# Fitting a nanobody around a proline on an MmcQ/YjbR protein

A proline sits in a surface loop of our target, an MmcQ/YjbR family DNA-binding protein from Bacteroidota, with its ring resting against a nanobody. Here we follow that nanobody through a series of swaps, comparing each mutant with the best design so far, the template. The structures and binding verdicts all come from computer predictions, and none has been measured.

The target sequence, possibly one domain of a larger protein: MDIEAARTTTLAHFVAEEYDHFGRIAYRIPPKKAGGKPGRTFLTLWPDTGYAVLMLDADLQAGLLDHPSGAFGPHPSKWGAKGATIMLLEKVNVKIFHEAVGIAHAHAKR

The starting nanobody: QVQLVESGGGLVQAGGSLRLSCAASGSVSNIYSMGWYRQAPGKQRELVAAISSGGNINYADSVKGRFTLSRDNAKNTVYLQMNSLKPEDTAVYYCNVLDRGFYWGQGTQVTVSS

Co-folded model of the target and the binder:
Amino acid sequence: MDIEAARTTTLAHFVAEEYDHFGRIAYRIPPKKAGGKPGRTFLTLWPDTGYAVLMLDADLQAGLLDHPSGAFGPHPSKWGAKGATIMLLEKVNVKIFHEAVGIAHAHAKR
Amino acid sequence: QVQLVESGGGLVQAGGSLRLSCAASGSVSNIYSMGWYRQAPGKQRELVAAISSGGNINYADSVKGRFTLSRDNAKNTVYLQMNSLKPEDTAVYYCNVLDRGFYWGQGTQVTVSS
């Protein structure tokens, strides 16, 4: 799938606030009250590379790394060891995307 | 379809040095990241060092100041200079390339004896 489909799927299925993060499209848990502090970011989309980053912990990441799609890998930074996970949008359909983002969204609400 | 050729592992005494090399070939279109991960027995694979297409280098805290990653863009090759090696650096070291896919080398053993 592409970036536009990822944006559409995210906003259609998850309670999220979209914002710009240095040219990346980012999604965070919205504030509980209008004008309040936003929750944690759970997803970023990278238009230049065509991949997404899921904000997970190490245990949730481990559950995705052997996914049959081959779409998931640790982010190549020190945050990757803490659970930041690349999802290759080119290798996922809407169903796989929705399931993976759902894991990150639920994680961000805890 | 990217092929990775790793070299440079082996056995070394504590305090010694090794240099790892990883060359990417084949259908390389846009390499977003190249680097090294390692995995010791019973542990998860962890980042050692990686360089992005923009030249930013990320090191694991445990190797900062001892390991140096460098890249030859013309050859699509990264080098890991490992100095002041410690027994806890003993692991299988895997080259990783991220472009339109995740590509992993077969791994090279690094063993640091006390």
């Amino acid at each position: 799938m592409d970036i536009e489909a990822a944006r559409t799927t995210t906003l259609a299925h998850f309670v999220a606030e979209e914002y710009d993060h240095f040219g990346r499209i980012a999604y965070r848990i919205p504030p509980k009250k209008a004008g309040g502090k936003p929750g944690r970011t759970f997803l970023t989309l990278w238009p230049d590379t065509g991949y997404a980053v899921l904000m997970l912990d190490a245990d949730l990441q481990a559950g995705l790394l052997d996914h049959p799609s081959g779409a998931f890998g640790p982010h190549p930074s020190k945050w990757g060891a803490k659970g930041a996970t690349i999802m290759l949008l080119e290798k996922v359909n809407v169903k796989i995307f929705h399931e993976a983002v759902g894991i990150a969204h639920a994680h961000a609400k805890r | 379809q990217v092929q990775l050729v790793e070299s440079g592992g082996g056995l070394v005494q504590a305090g010694g040095s090794l240099r790892l090399s990883c060359a990417a070939s084949g259908s390389v279109s846009n390499i977003y990241s190249m680097g090294w991960y390692r995995q010791a027995p019973g542990k998860q694979r962890e980042l050692v060092a990686a360089i992005s297409s923009g030249g930013n280098i990320n090191y694991a805290d445990s190797v900062k100041g001892r390991f140096t990653l460098s890249r030859d863009n013309a050859k699509n090759t990264v080098y890991l200079q490992m100095n002041s090696l410690k027994p806890e650096d003993t692991a299988v070291y895997y080259c990783n390339v991220l472009d339109r896919g995740f590509y992993w080398g077969q791994g090279t053993q690094v063993t640091v004896s006390s």

Numbering runs sequentially along each chain, with no antibody scheme applied. The proline is target Pro76, and it meets binder Ser33 and Ala50. On either side, target Pro74 and Ser77 meet Tyr37 and Leu47 of the nanobody framework. Every swap below is in the binder.

## p.Leu98Ser + p.Phe102Tyr

In CDR3, Leu98 grazes target Tyr51, Ile86 and Leu88, while Phe102 lies against Phe72, Gly73, Ile86 and Leu88. Is this mutant predicted to strengthen or weaken binding?

It is predicted to weaken it. The mutant cannot be placed reliably on the target, so its contacts are unknown. Both swaps bring a hydroxyl to a greasy patch, which may be costly, but their effects cannot be separated.

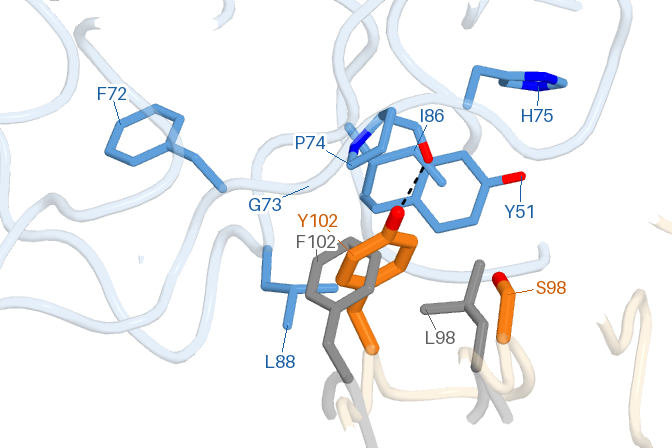
Binder p.Leu98Ser + p.Phe102Tyr near target Tyr51, Phe72, Ile86 and Leu88, with old side chains in gray, new ones in orange and target residues in blue. Dashes in these pictures mark polar contacts in a single prediction; a bond that most other predictions lack is treated as absent in the text.

## p.Gly54Ala + p.Asn58Asp

In CDR2, Gly54 has no lasting contact with the target, and Asn58 leans on target Ser77. What is this pair likely to do to binding?

Likely very little, so the template stays. Ala54 also makes no steady contact. Asp58 keeps Ser77, reaches Lys78 and hydrogen bonds to its backbone, while binder Lys64 no longer sits close to that like-charged lysine. These changes look helpful, and the contacts do not explain why they yield no gain.

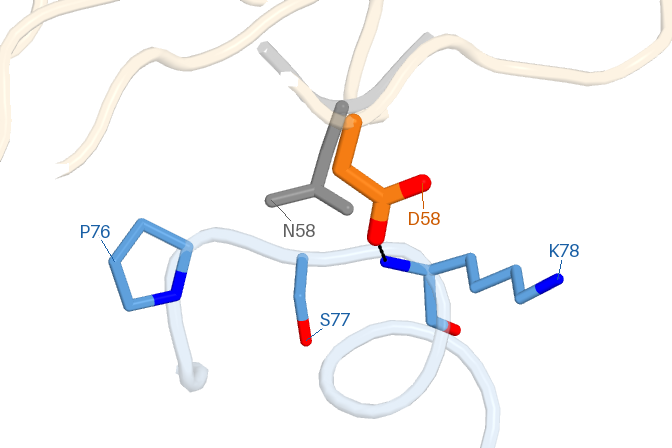
Binder p.Asn58Asp beside target Pro76, Ser77 and Lys78.

## p.Asn58Asp + p.Gly101Asp

Asn58 again starts against target Ser77, and Gly101 in CDR3 only brushes target Leu88 and Lys91. Are aspartates tolerated at both positions without loss of predicted affinity?

Yes, and predicted affinity even improves, making this the new template. Asp58 again hydrogen bonds to the Lys78 backbone, and Asp101 forms a salt bridge with Lys91. Binder Asp61 also pairs with Lys78, and Leu98 gains contact with Pro76. Acids at both target lysines plausibly steady the complex, though this mutant alone cannot divide the credit.

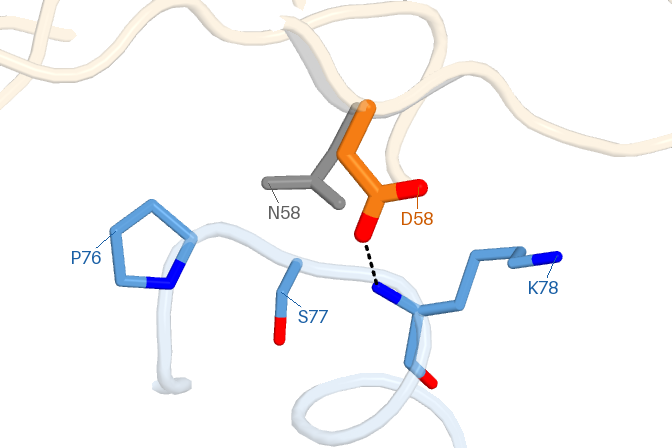
The p.Asn58Asp swap from this pair, with target Pro76, Ser77 and Lys78.

## p.Asp99Ser + p.Arg100Asn

Asp99 makes a backbone hydrogen bond to target Tyr51. Arg100, which paired with target Glu90 in the starting design, now only skims Glu90 and Leu88. What would you expect from swapping both?

Expect much stronger binding, and both swaps join the template. Ser99 and Asn100 merely graze Leu88, but binder Leu98 gains contact with Ile86. The new side chains hardly explain so large a gain. Perhaps removing two charges lets CDR3 settle better on the hydrophobic surface.

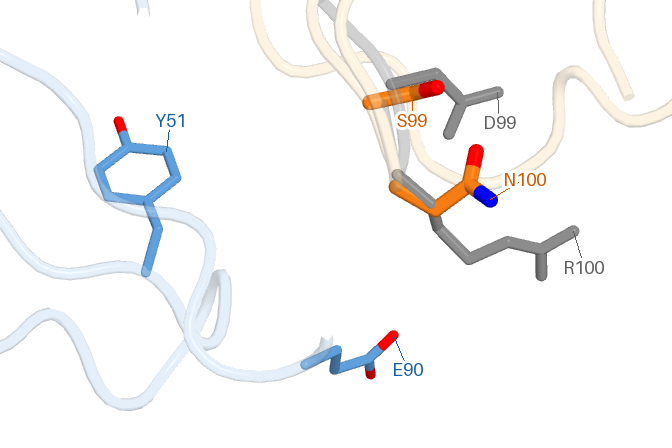
Binder p.Asp99Ser + p.Arg100Asn with target Tyr51 and Glu90.

## p.Tyr32Trp + p.Ser33Lys

In CDR1, Tyr32 rests on target Thr49 and Ser33 on Pro76. Does this pair make the modelled binder stickier?

No, it is predicted to be far less sticky. Trp32 adds contact with Tyr51, and Lys33 hydrogen bonds to the Pro76 backbone. However, binder Tyr37 loses Pro74, and Asp58 loses its hydrogen bond to Lys78. The added bulk may pry the nanobody away from the proline loop.

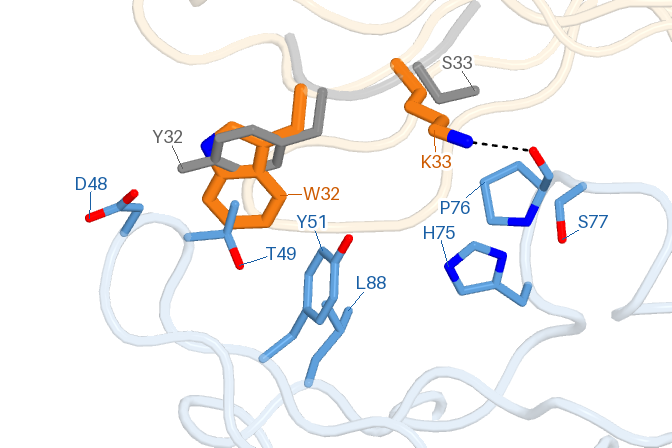
Binder p.Tyr32Trp + p.Ser33Lys among target Thr49, Tyr51, His75 and Pro76.

## p.Asp101Asn

Asp101 lies against target Lys91 and forms a salt bridge with it. Is asparagine predicted to strengthen or weaken binding?

It is predicted to weaken it. Asn101 still touches Lys91, but a hydrogen bond replaces the salt bridge. Since the two side chains are nearly the same shape, the missing negative charge is the likely cause.

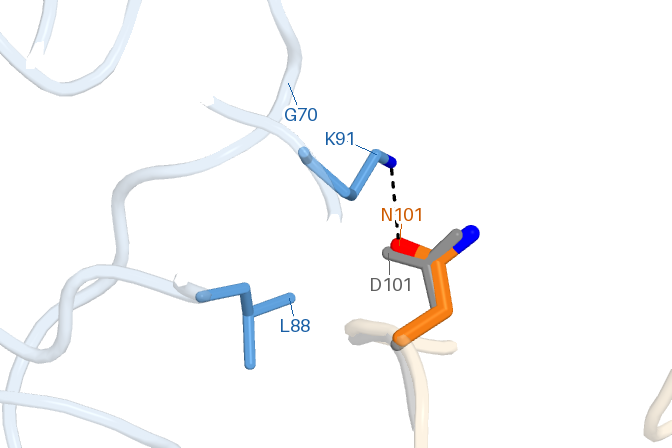
Binder p.Asp101Asn near target Gly70, Leu88 and Lys91.

## p.Asp58Asn + p.Asp101Gly

Asp58 touches target Ser77 and bonds to the Lys78 backbone, while Asp101 pairs with Lys91. What is restoring both original residues likely to do to binding?

Likely diminish it greatly. Asn58 keeps Ser77 but bonds to the Pro76 backbone instead, and Gly101 only brushes Leu88 and Lys91. Binder Leu98 also slips off Pro76 and Ile86, suggesting that one or both acids help keep CDR3 seated.

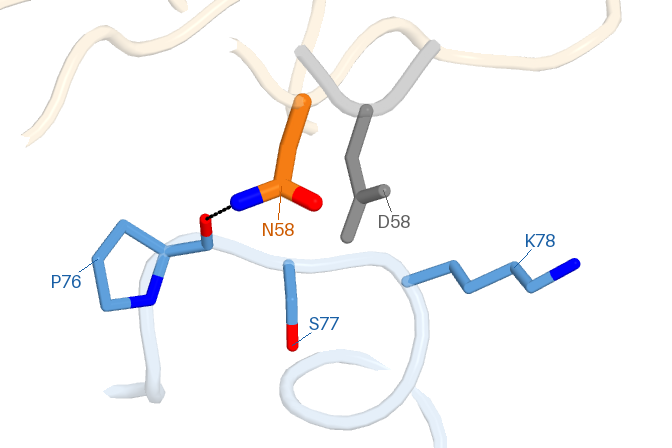
Binder p.Asp58Asn against target Pro76, Ser77 and Lys78.

## p.Leu98Phe + p.Phe102Leu

Leu98 now nestles among target Tyr51, Pro76 and Ile86, and Phe102 covers Phe72, Gly73, Ile86 and Leu88. Can they trade side chains without loss of predicted affinity?

No, predicted affinity falls sharply, and no dependable binding arrangement emerges. Both positions remain hydrophobic, so shape probably matters as well. A ring may crowd position 98, leucine may underfill position 102, or both.

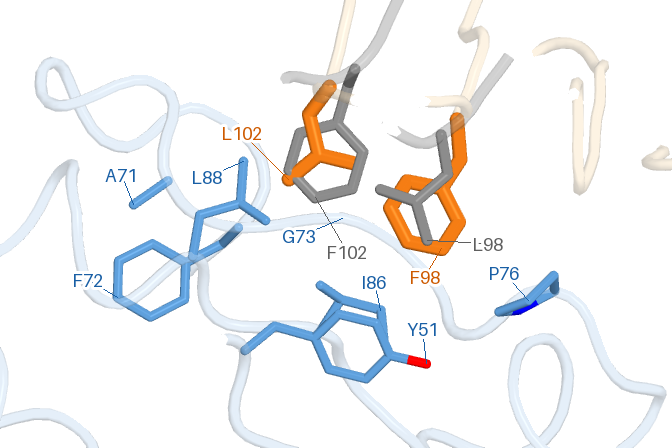
Binder p.Leu98Phe + p.Phe102Leu with target Tyr51, Phe72, Pro76, Ile86 and Leu88.

## p.Asp101Gly

Here the only change is to Asp101, the salt-bridge partner of target Lys91. What would you expect from glycine?

Expect far weaker binding. Gly101 hardly reaches Leu88 or Lys91, and binder Leu98 loses Tyr51. This isolates position 101 and gives a predicted order: aspartate, then asparagine, then glycine. Both the charge and a side chain that reaches the lysine appear to count, and glycine may also loosen the loop.

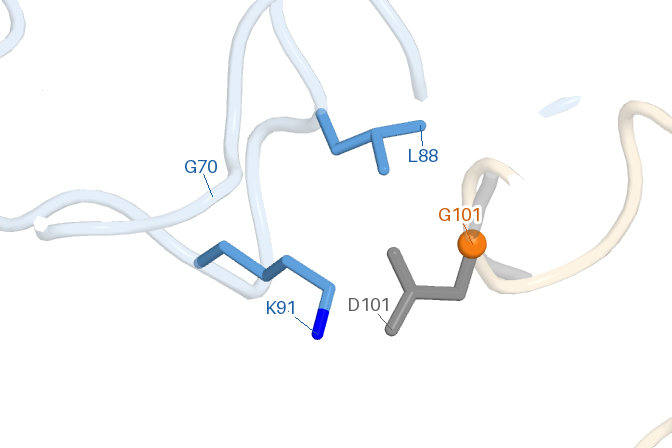
Binder p.Asp101Gly beside target Gly70, Leu88 and Lys91.

## p.Asp58Thr + p.Leu98His

Asp58 holds target Ser77 and the Lys78 backbone, while Leu98 contacts Tyr51, Pro76 and Ile86. Do these swaps make the modelled binder stickier?

No, it is predicted to be much less sticky, and its position on the target becomes uncertain. Threonine removes the charge near Lys78, and histidine puts a polar ring in a hydrophobic spot. Either could be responsible.

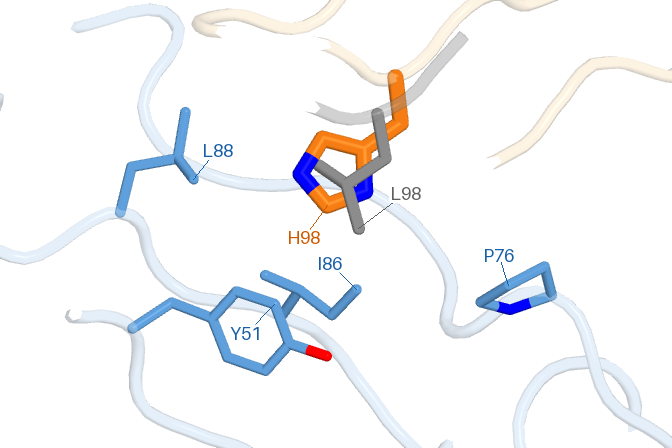
Binder p.Leu98His among target Tyr51, Pro76, Ile86 and Leu88.

## p.Ser53Arg

Ser53 in CDR2 makes no consistent contact with the target. Is arginine predicted to strengthen or weaken binding?

Neither; predicted binding stays about the same, and the template keeps serine. Arg53 does form a salt bridge with target Asp48. At the rim of an interface, such a pair may barely repay the cost of shedding water and pinning down a long side chain.

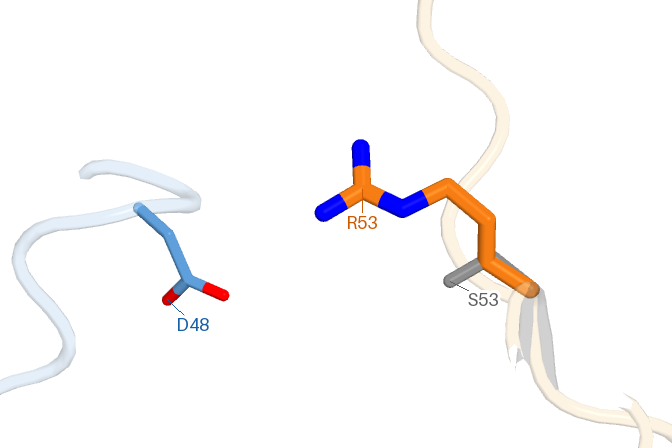
Binder p.Ser53Arg and target Asp48.

## p.Ser33Gln + p.Asp58Arg

Ser33 sits against target Pro76, and Asp58 beside Ser77 and Lys78. What is this pair likely to do to binding?

Likely diminish it severely, with no trustworthy placement from which to read contacts. Glutamine may crowd the proline, as lysine may have done earlier, and arginine may repel Lys78. Neither effect is tested alone.

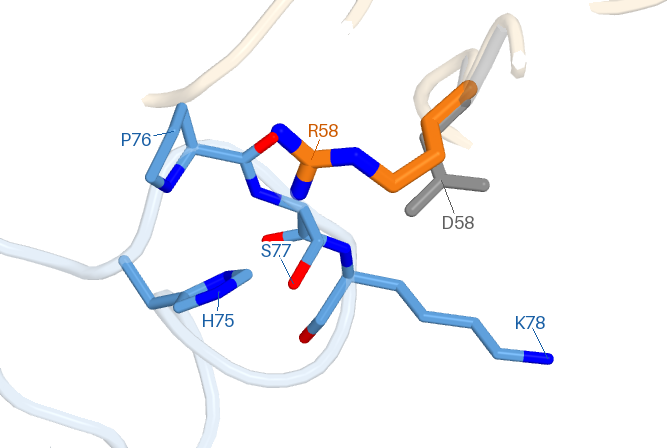
Binder p.Asp58Arg, laid onto the template's pose, near target His75, Pro76, Ser77 and Lys78.

## p.Leu98Asn

Leu98 fills the space between target Tyr51, Pro76 and Ile86. Is asparagine tolerated without loss of predicted affinity?

No, much of the predicted affinity is lost. Asn98 gives up those contacts and only grazes Pro74, while binder Asp101 no longer lies snugly against Lys91. Asparagine is close to leucine in size, so polarity is the likely problem. Together with the serine, phenylalanine and histidine mutants, this suggests a need for a medium-sized hydrophobic side chain.

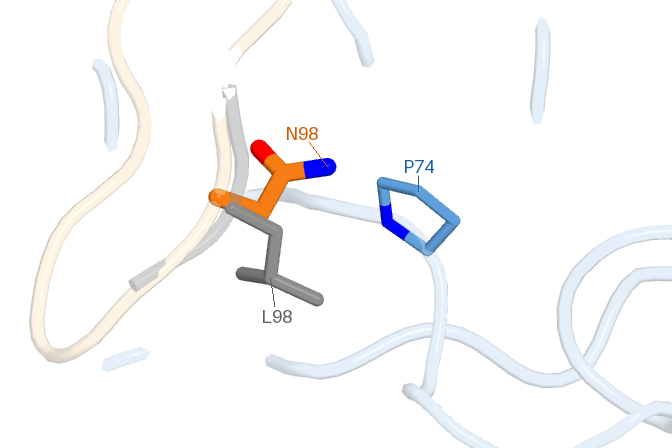
Binder p.Leu98Asn near target Pro74, with the old binder laid onto the new pose.

## p.Tyr32Lys + p.Asp101Gly

Tyr32 touches target Thr49, and Asp101 pairs with Lys91. What would you expect from changing them together?

Expect much weaker binding. Lys32 touches Thr49 and Tyr51, but Gly101 gives up the salt bridge. Binder Ser33 and Leu98 lose Pro76 and Tyr37 loses Pro74, while Leu47 picks up Pro76 and Leu98 picks up Leu88. Because p.Asp101Gly alone causes a large predicted drop, we learn only that lysine does not rescue it.

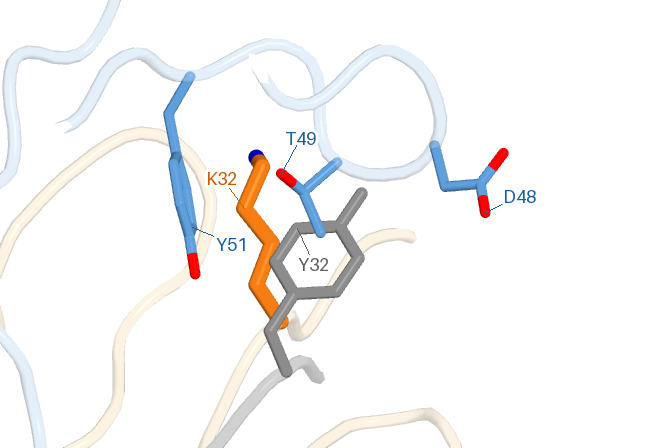
Binder p.Tyr32Lys with target Asp48, Thr49 and Tyr51.

## p.Tyr32Asp

This time Tyr32, resting on target Thr49, changes alone. Does aspartate make the modelled binder stickier?

No, it is predicted to be far less sticky. Asp32 touches both Thr49 and Tyr51, yet binder Asp101 loses its close fit against Lys91. The acid lacks tyrosine's broad ring and may sit uneasily near target Asp48. Tryptophan, lysine and aspartate all reach Tyr51 in poorer mutants, so that contact by itself seems to count for little.

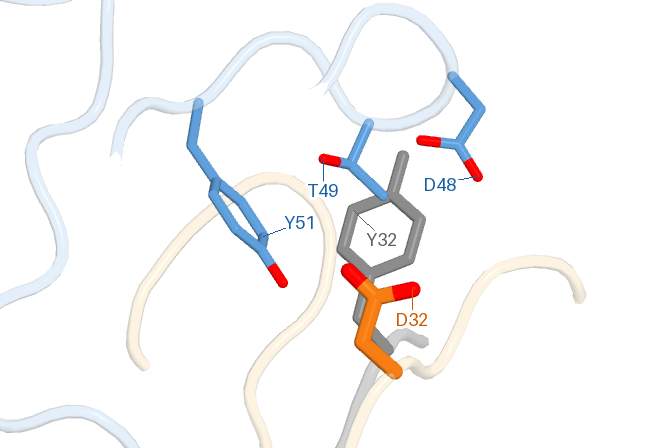
Binder p.Tyr32Asp next to target Asp48, Thr49 and Tyr51.

## p.Ser52Ile

Ser52 in CDR2 has no stable contact with the target. Is isoleucine predicted to strengthen or weaken binding?

It is predicted to strengthen it, and this mutant becomes the template. Ile52 touches Pro76 only lightly, but binder Tyr32 gains a hydrogen bond to target His75. The benefit may be indirect, with the branched side chain firming up the surface around the proline and helping to position Tyr32.

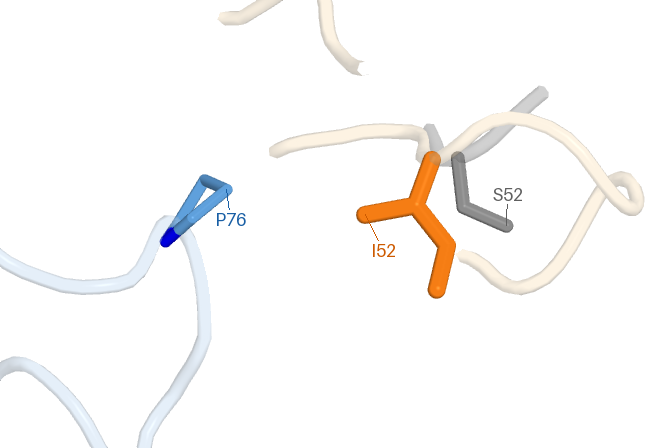
Binder p.Ser52Ile beside target Pro76.

## p.Phe102Ile

Phe102 spans target Phe72, Gly73, Ile86 and Leu88. What is isoleucine likely to do to binding?

Likely diminish it. Ile102 keeps Phe72 and Leu88 but loses Gly73 and Ile86. Binder Trp104 gains Pro74, but Tyr32 loses its bond to His75, and Lys64 again comes close to target Lys78. A flat ring probably covers this patch better than a branched chain does.

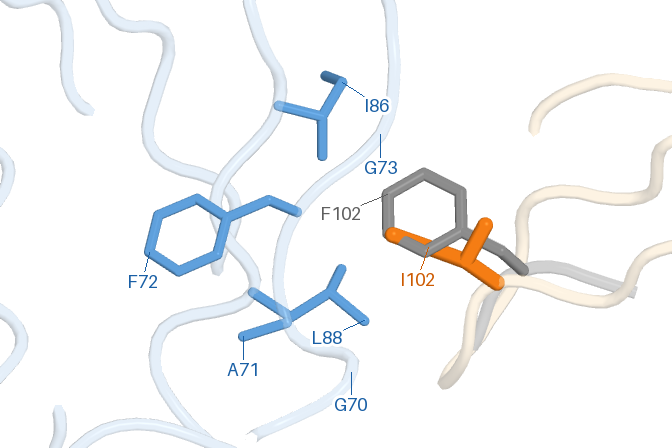
Binder p.Phe102Ile near target Phe72, Gly73, Ile86 and Leu88.

## What this target wants

The best design carries p.Ser52Ile + p.Asn58Asp + p.Asp99Ser + p.Arg100Asn + p.Gly101Asp. It is predicted to bind far better than the starting nanobody, with a confidently modelled interface.

The final sequence: QVQLVESGGGLVQAGGSLRLSCAASGSVSNIYSMGWYRQAPGKQRELVAAIISGGNIDYADSVKGRFTLSRDNAKNTVYLQMNSLKPEDTAVYYCNVLSNDFYWGQGTQVTVSS

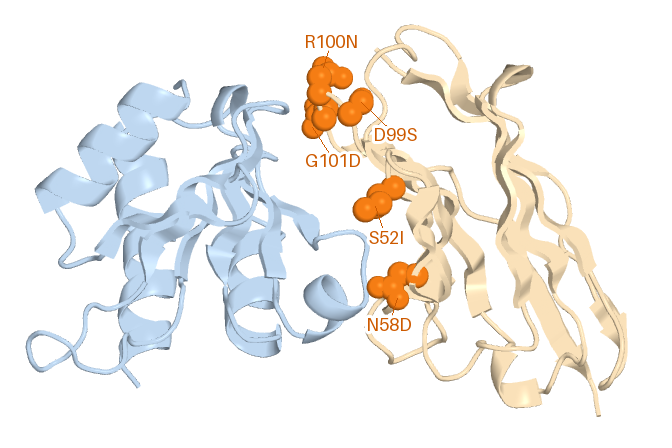
The whole final complex, with the target in pale blue, the binder in pale orange and side chains that differ from the start as orange spheres.

The predictions favor a close fit around target Pro76, supplied by small binder residues Ser33 and Ala50, with Ile52 nearby and framework Tyr37 and Leu47 on the flanks. They favor tyrosine at binder position 32, which finishes against target Trp46, Tyr51 and Pro76 and hydrogen bonds to His75.

In CDR3, they favor Leu98 against target Tyr51 and Pro76, and the unmodified ring of Phe102 across Phe72, Gly73, Ile86 and Leu88. Between them, the neutral pair Ser99 and Asn100 is preferred, with Ser99 making a backbone hydrogen bond to Tyr51.

They also favor acids facing the target's lysines. Binder Asp101 at Lys91 has the clearest support. Asp58 and Asp61 engage Lys78, although neither is tested alone.

The predictions argue against a polar residue at binder position 98, aspartate at 32, isoleucine at 102 and any loss of charge at 101. Long side chains at 33, a ring at 98 and a positive charge at 58 also look risky, though they appear only in paired swaps. An extra salt bridge to target Asp48 brings no predicted gain.